# Minibinder substitutions against a DUF2057 domain-containing protein

The target is a DUF2057 domain-containing protein from Gammaproteobacteria.

Target sequence: MKKLGMLLLSLVAFGASAAENLQLDLNLYLNNQLVKTHVVKTEEDKTQTVTADDILKFDVTPTLDEQIVTLTSALYKFENGSYNKFQEPKLMVNLNEPATIEVGTEGVEVYRIEITASKI

Starting binder: PDTFAKIKTKKGEFTVRVTELGLLIIESDDETIYVLPNETGKEYKLKSGKKIVIDEDDKSQYDKDGNLIAEIPKKKYKPKETAAALAAYKAAQA

Structure prediction before any mutation:
């Protein structure tokens, strides 16, 4: 006696693609020399990592509230073969308005991050 | 050499600086504030109306508007050294 297997109901959930609704334009500097340019499209509350090899790593997480973007970040300098966190800047900026973070030791080692957030 | 953190936006510029002797200096477009290490937890009001608080546990400090304040060295306060550091800093800036 042969029994035919019943078809299963397959629930295909189309996850709505989260729309990437933010763009971050970043320039990273060491001692006034540009060491990395990066443009990233992202969504809120997603950490983006930008690395200038053997120099600097920058983590940034954007949160948008109307026209205000809160940028929660971490700066790591490359020393002794690893990236070591040395600052955790947090900014509140308007969309489309450039901001600059500059951190370091005067006349020795100065890191600068230029960042603009825009809605896409 | 001094260590510092600076934030620059369309609305202005804000700098937190720490000298070699541990003197904390807060600079804005309109004013400069000198904060002794033993004055942590005090609220400072800038001419802009912004208020800032210096936290004792600071690796990074933020004002009420979320602007970065630089990491403060965790040096033991020595009153004689701190007063001398302030006097020397003011003399150098004259």
């Amino acid at each position: 006696m042969k029994k035919l297997g019943m078809l299963l109901l397959s629930l295909v959930a189309f996850g709505a693609s989260a729309a990437e609704n933010l763009q971050l334009d970043l320039n990273l500097y060491l001692n006034n020399q540009l060491v990395k340019t990066h443009v990233v499209k992202t969504e809120e509350d997603k950490t983006q990592t930008v690395t200038a090899d053997d120099i600097l790593k920058f983590d940034v997480t954007p949160t948008l509230d109307e026209q205000i973007v809160t940028l929660t970040s971490a700066l790591y300098k490359f020393e002794n073969g690893s990236y070591n966190k040395f600052q955790e800047p947090k900014l509140m900026v308007n969309l489309n308005e450039p901001a600059t973070i500059e951190v370091g030791t005067e006349g020795v080692e100065v890191y600068r991050i230029e960042i603009t957030a825009s809605k896409i | 050499p001094d260590t510092f953190a600076k934030i620059k936006t369309k609305k202005g510029e804000f700098t937190v600086r720490v000298t070699e002797l541990g003197l904390l200096i807060i600079e804005s477009d309109d004013e400069t504030i000198y904060v002794l290490p033993n004055e942590t937890g005090k609220e400072y009001k800038l001419k802009s109306g912004k208020k800032i608080v210096i936290d004792e546990d600071d690796k990074s400090q933020y004002d009420k508007d979320g602007n970065l304040i630089a990491e403060i060295p965790k040096k033991k306060y020595k009153p004689k050294e701190t007063a001398a550091a302030l006097a020397a800093y003011k003399a150098a800036q004259a």

All structures and binding changes here are computed, not measured.

## K8E

Mutant K8E, predicted affinity flag: flat. Binder position 8, in the first strand, hydrogen-bonds to target Thr100 through the backbone, and reversing the side-chain charge leaves that bond intact. The starting design remains the baseline.

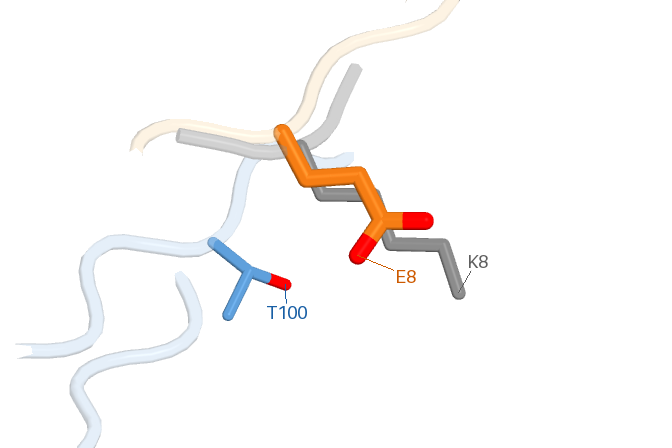
K8E beside target Thr100, with the old side chain gray, the new one orange and target residues blue. The close-ups each come from a single predicted structure, whose polar contacts are dashed; the text counts only contacts that most of the models share.

## P73S/Y77F/E81N

Variant P73S/Y77F/E81N has a much higher predicted affinity than the baseline. None of the old residues makes a lasting target contact. Now the Ser73 backbone hydrogen-bonds to target Gln87, and loop residue Phe77 rests against Gln87 too; Asn81 stays clear.

The binder's eighth strand also gains backbone bonds, from Ile69 to target Met92 and from Glu71 to target Lys90. Binder Lys76 reaches target Phe86, while binder Lys6 loses its salt bridge to target Glu102. Removing proline frees a backbone NH and may help the strand pair, but no substitution is isolated. All three are carried forward.

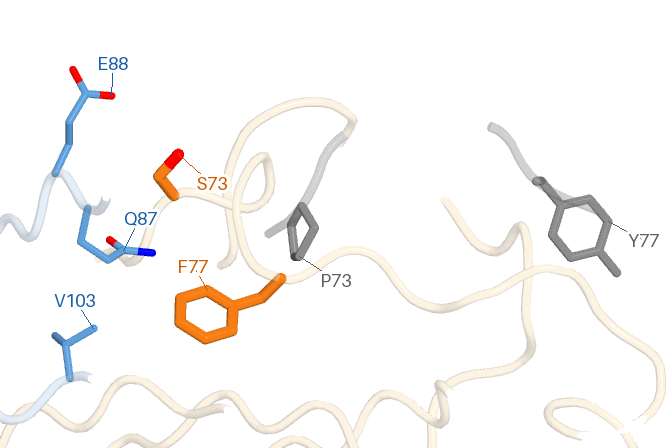
P73S and Y77F near target Gln87, Glu88 and Val103, with the old binder laid onto the new pose.

## A70E

In the A70E mutant, predicted binding is far weaker than in the baseline. Binder Ala70, midway along the newly paired stretch, grazes target Lys90 and Leu91; Glu70 keeps neither contact. A larger, charged group probably fits poorly beside the hydrophobic Leu91. Ala70 stays.

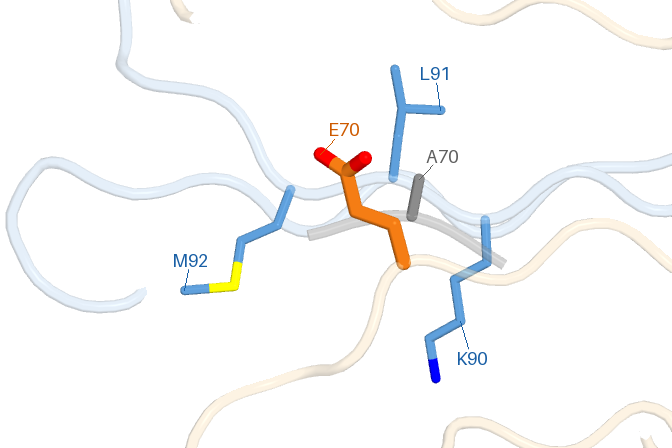
A70E with target Lys90, Leu91 and Met92.

## K6R/R17K/F77S

When K6R/R17K/F77S is introduced, predicted binding declines sharply. Arg6 keeps the backbone bond to target Glu102 and adds a salt bridge. However, Lys17 lacks Arg17's bridge to target Glu106, and Ser77 lacks Phe77's contact with target Gln87.

The pose shifts: binder Phe4 gains target Thr105, but binder Pro1, Ala5 and Thr9 lose target Val108, Val103 and Val93, respectively. The new bridge apparently cannot offset these losses, and the set is dropped.

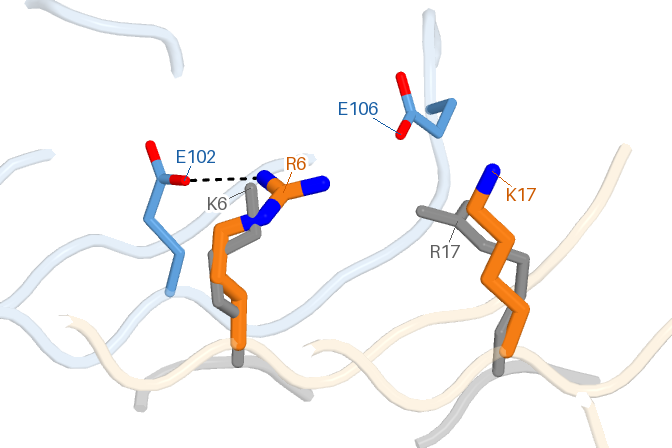
K6R and R17K with target Glu102 and Glu106.

## K8I

With K8I, the binder is predicted to grip the target about as well as before. Ile8 retains the backbone bond to target Thr100 and adds side-chain contact there, and the bridge from binder Lys6 to target Glu102 returns. Neither addition brings a clear benefit, so Lys8 stays.

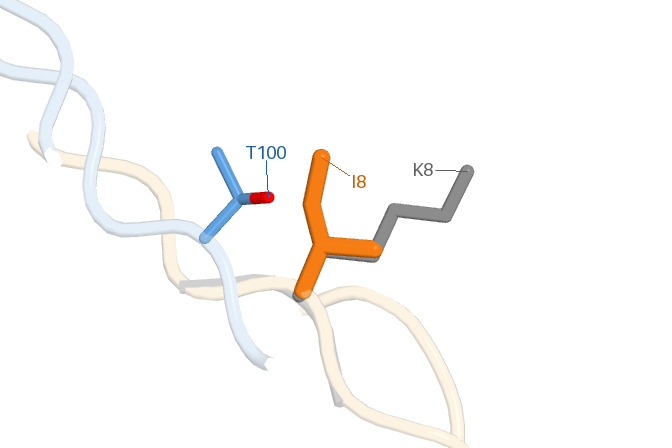
K8I beside target Thr100.

## D58K

Mutant D58K, predicted affinity flag: up. Neither Asp58 nor Lys58, in the binder's seventh strand, holds a target contact, although binder Ile72 now meets target Pro89. The charge reversal may act indirectly; the contacts leave the cause open. D58K joins the baseline.

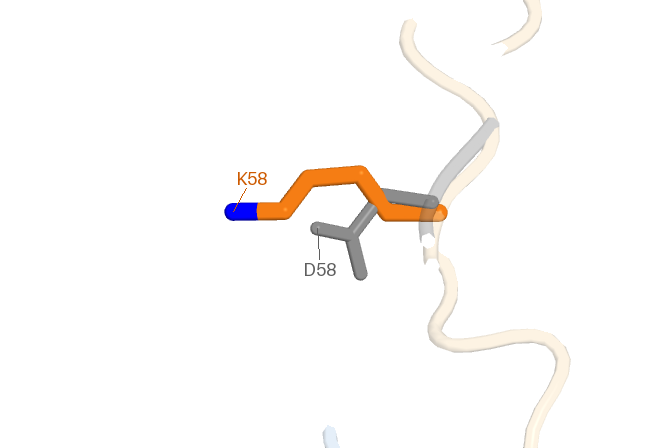
D58K, with no target residue close enough to be drawn.

## F4Y

Variant F4Y roughly matches the baseline in predicted affinity. Binder Phe4 lies across target Glu102, Gly104, Glu106 and Val110, with a backbone bond to Gly104. Tyr4 keeps that bond and adds a hydrogen bond to Glu102, but no longer packs against Gly104. Either ring seems to suit the space left by this glycine. Phe4 is retained.

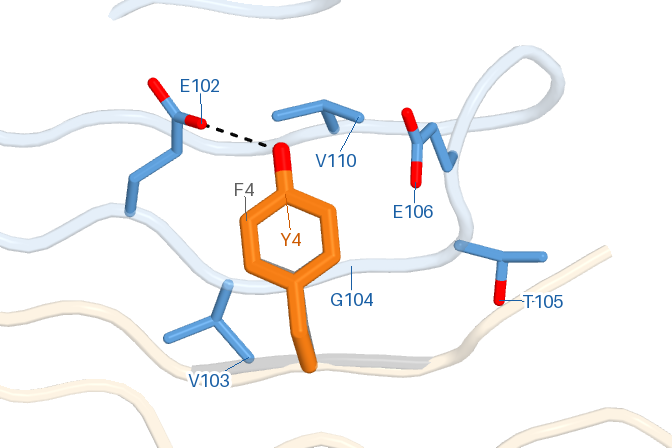
F4Y with target Glu102, Gly104, Glu106 and Val110.

## K75A

In the K75A mutant, modelled binding is about as strong as in the baseline. This binder loop position has no persistent target contact with either residue, so shortening it appears to cost little at this stage. Lys75 stays.

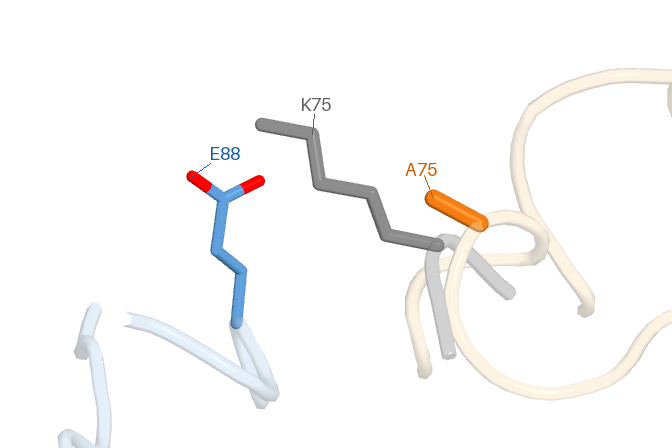
K75A near target Glu88.

## P1Q/A5Y/I7L

When P1Q/A5Y/I7L is introduced, predicted binding declines. Gln1 keeps Pro1's contact with target Val108 but loses target Thr105. Tyr5 meets target Gln87 and Val103, as Ala5 does. Leu7 keeps target Leu91 while trading target Pro89 for Ile101.

Binder Ile72 also loses Pro89, binder Thr3 switches from packing to hydrogen bonding with target Thr105, and the Lys6 bridge reappears. Poorer packing around Pro89 could contribute, but the substitutions cannot be separated. None is kept.

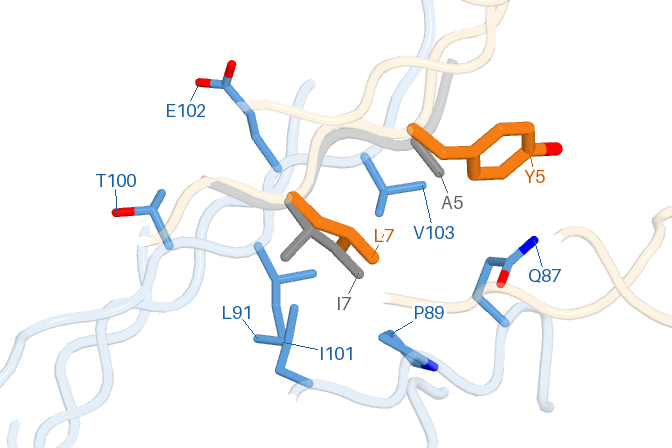
I7L and A5Y with target Gln87, Pro89, Leu91, Ile101 and Val103.

## F4Y/A5S/K8Y

With F4Y/A5S/K8Y, the predicted grip on the target is about the same. Tyr4 again hydrogen-bonds to target Glu102, this time losing packing with target Gly104 and Val110. Ser5 keeps Ala5's contacts and adds a hydrogen bond to target Gln87. Tyr8 preserves the backbone bond to target Thr100, and the Lys6 bridge forms. The added polar bonds may merely replace bonds to water. The baseline is unchanged.

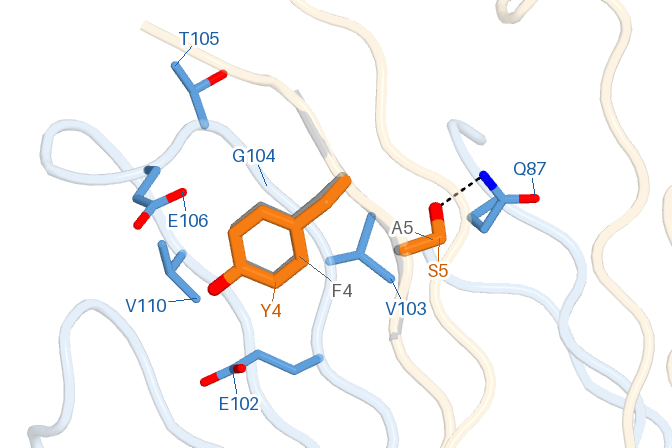
F4Y and A5S with target Gln87, Glu102, Val103 and Gly104.

## P1T

Mutant P1T, predicted affinity flag: flat. Binder Pro1 sits against target Thr105 and Val108, whereas Thr1 only brushes these and Glu106. Close packing at this chain end seems dispensable. Pro1 stays.

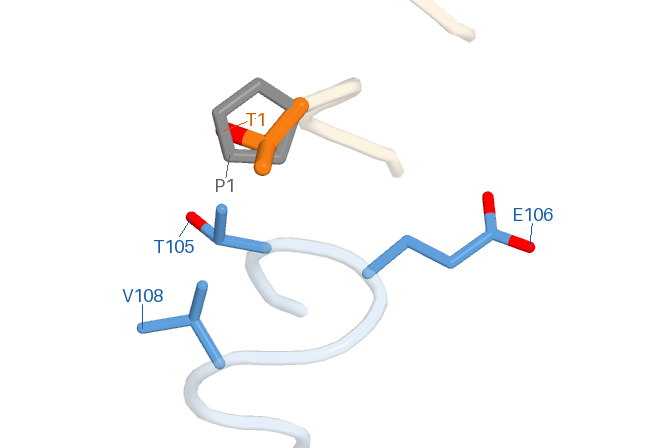
P1T with target Thr105, Glu106 and Val108.

## K6M

Variant K6M is about level with the baseline in predicted affinity. Met6 keeps the backbone bond to target Glu102 and lays its side chain against that residue, while binder Ile72 loses target Pro89. Positive charge at position 6 therefore looks optional. The substitution is not adopted.

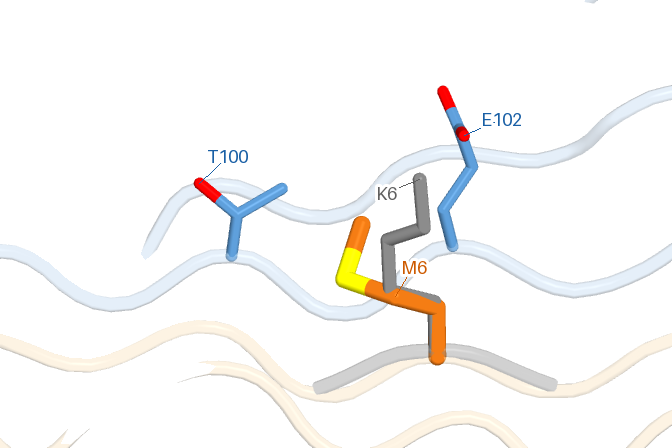
K6M with target Thr100 and Glu102.

## F4L/E71R/F77L

In the F4L/E71R/F77L mutant, predicted binding is far weaker, and no reliable bound arrangement emerges, so new contacts cannot be read. The substitutions remove the binder's Phe4 ring over target Gly104 and its Phe77 ring beside target Gln87, and put a positive charge at position 71, which pairs with target Lys90. Any of these could contribute. The set is dropped.

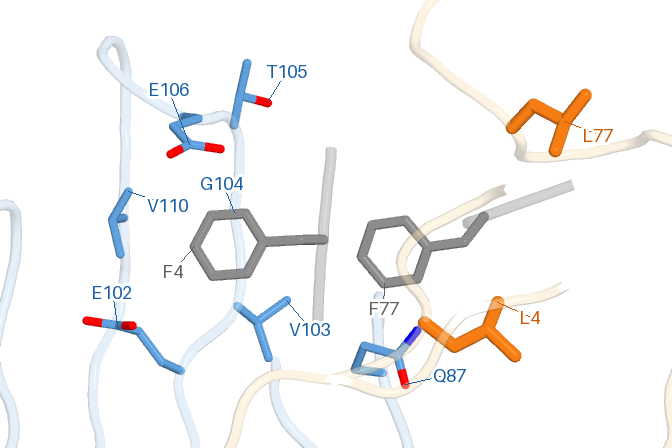
F4L and F77L near target Gly104 and Gln87, with the variant laid onto the earlier design's pose.

## K76N

When K76N is introduced, predicted binding improves. Like Lys76, binder loop residue Asn76 contacts target Phe86, so the visible gains lie nearby. Binder Glu71 now packs against target Lys90, Ser73 adds a further hydrogen bond to target Gln87, and binder Lys75 reaches target Lys85. The Ile72 contact with target Pro89 is lost. A shorter, neutral side chain may let the loop settle near the target's lysines. K76N is carried forward.

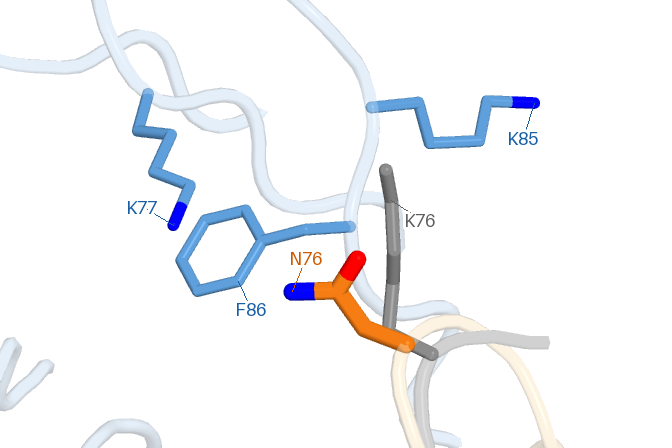
K76N with target Lys77, Lys85 and Phe86.

## I69L/A70R/S73D

With I69L/A70R/S73D, the binder is predicted to grip the target much worse. Leu69 keeps the backbone bond to target Met92, and Arg70 presses against target Leu91. Asp73 keeps its backbone bond to target Gln87, but loses serine's additional hydrogen bond and brings negative charge against target Glu88.

Binder Phe77 regains Gln87, while binder Ala5 loses it, Ile7 loses target Pro89, and Lys11 loses its bond to the Met92 backbone. Repulsion at 73 and bulk at 70 are both plausible causes. The baseline stands.

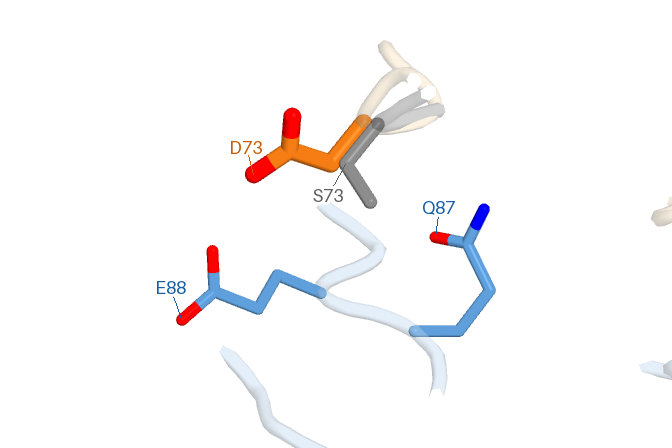
S73D with target Gln87 and Glu88.

## E71L

Mutant E71L, predicted affinity flag: down. Leu71 keeps the backbone bond to target Lys90 but loses Glu71's packing against it. Binder Ala5, Lys11 and Lys75 also lose their links to target Gln87, Met92 and Lys85, respectively. A polar side chain probably suits this lysine better than a branched hydrophobic one. Glu71 stays.

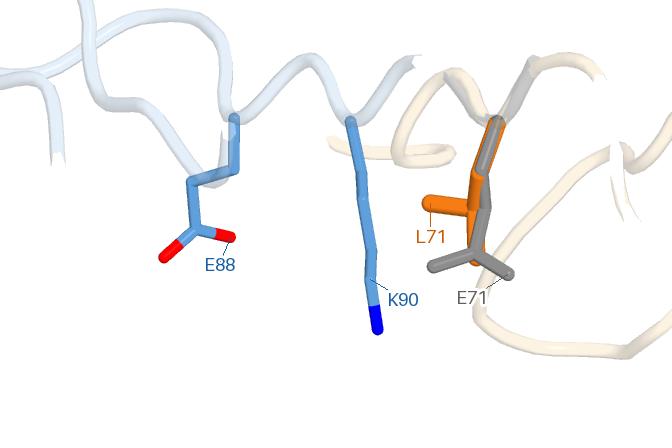
E71L with target Glu88 and Lys90.

## F4Q/I69E/E71Q

Variant F4Q/I69E/E71Q has lower predicted affinity than the baseline. Gln4 holds the backbone bond to target Gly104 but loses all of the ring's packing. Glu69 keeps the backbone bond to target Met92, and Gln71 keeps both kinds of contact with target Lys90.

Binder Thr3 gains a hydrogen bond to target Thr105, and Ile72 regains target Pro89. Meanwhile, binder Pro1, Asp2 and Ala5 lose target Val108, Glu106 and Gln87, respectively. Losses cluster around position 4, suggesting that the ring matters, though F4Q is not isolated. The set is not kept.

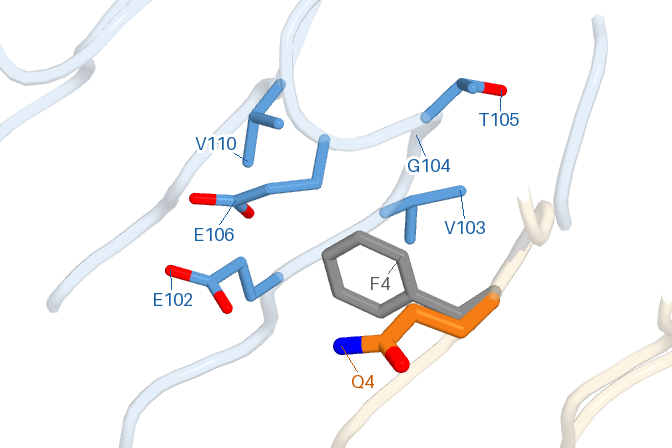
F4Q with target Glu102, Gly104, Glu106 and Val110.

## The best design and what the predictions favor

The best design carries D58K/P73S/K76N/Y77F/E81N. It is predicted to bind far better than the starting design, with a confidently modelled interface.

Final binder: PDTFAKIKTKKGEFTVRVTELGLLIIESDDETIYVLPNETGKEYKLKSGKKIVIDEDKKSQYDKDGNLIAEISKKNFKPKNTAAALAAYKAAQA

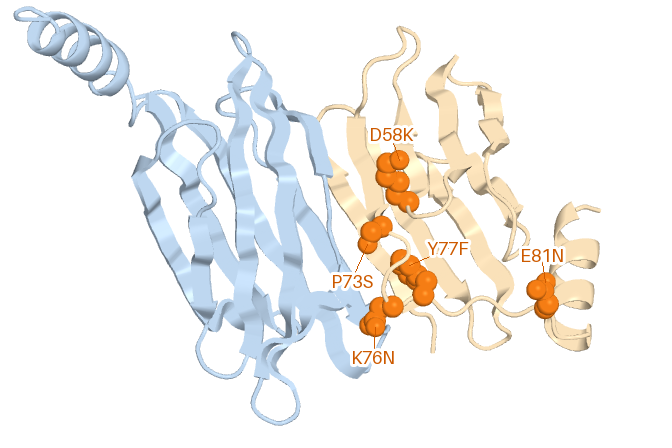
The final complex, with the target pale blue, the binder pale orange and side chains that differ from the start as orange spheres.

The predictions favor backbone pairing along two target strands: binder positions 4, 6 and 8 with target Gly104, Glu102 and Thr100, and binder positions 69, 71 and 73 with target Met92, Lys90 and Gln87.

On the binder's first strand, they favor an aromatic ring at 4, while positions 1, 6 and 8 tolerate different side chains. Ala5, Ile7 and the Arg17 bridge to target Glu106 are reasonable to keep, though none is tested alone. Around the eighth strand, they favor small Ala70, polar Glu71, Ser73 beside target Gln87 and neutral Asn76 against target Phe86. Lys58 helps without direct contact, while the separate value of Phe77 and Asn81 is unresolved.

The clearest things to avoid are glutamate at 70 and leucine at 71. Combined mutants also caution against arginine at 70, an acid at 73 beside target Glu88, and loss of the ring at 4 or 77. Extra hydrogen bonds or salt bridges on the first strand do not by themselves promise stronger predicted binding.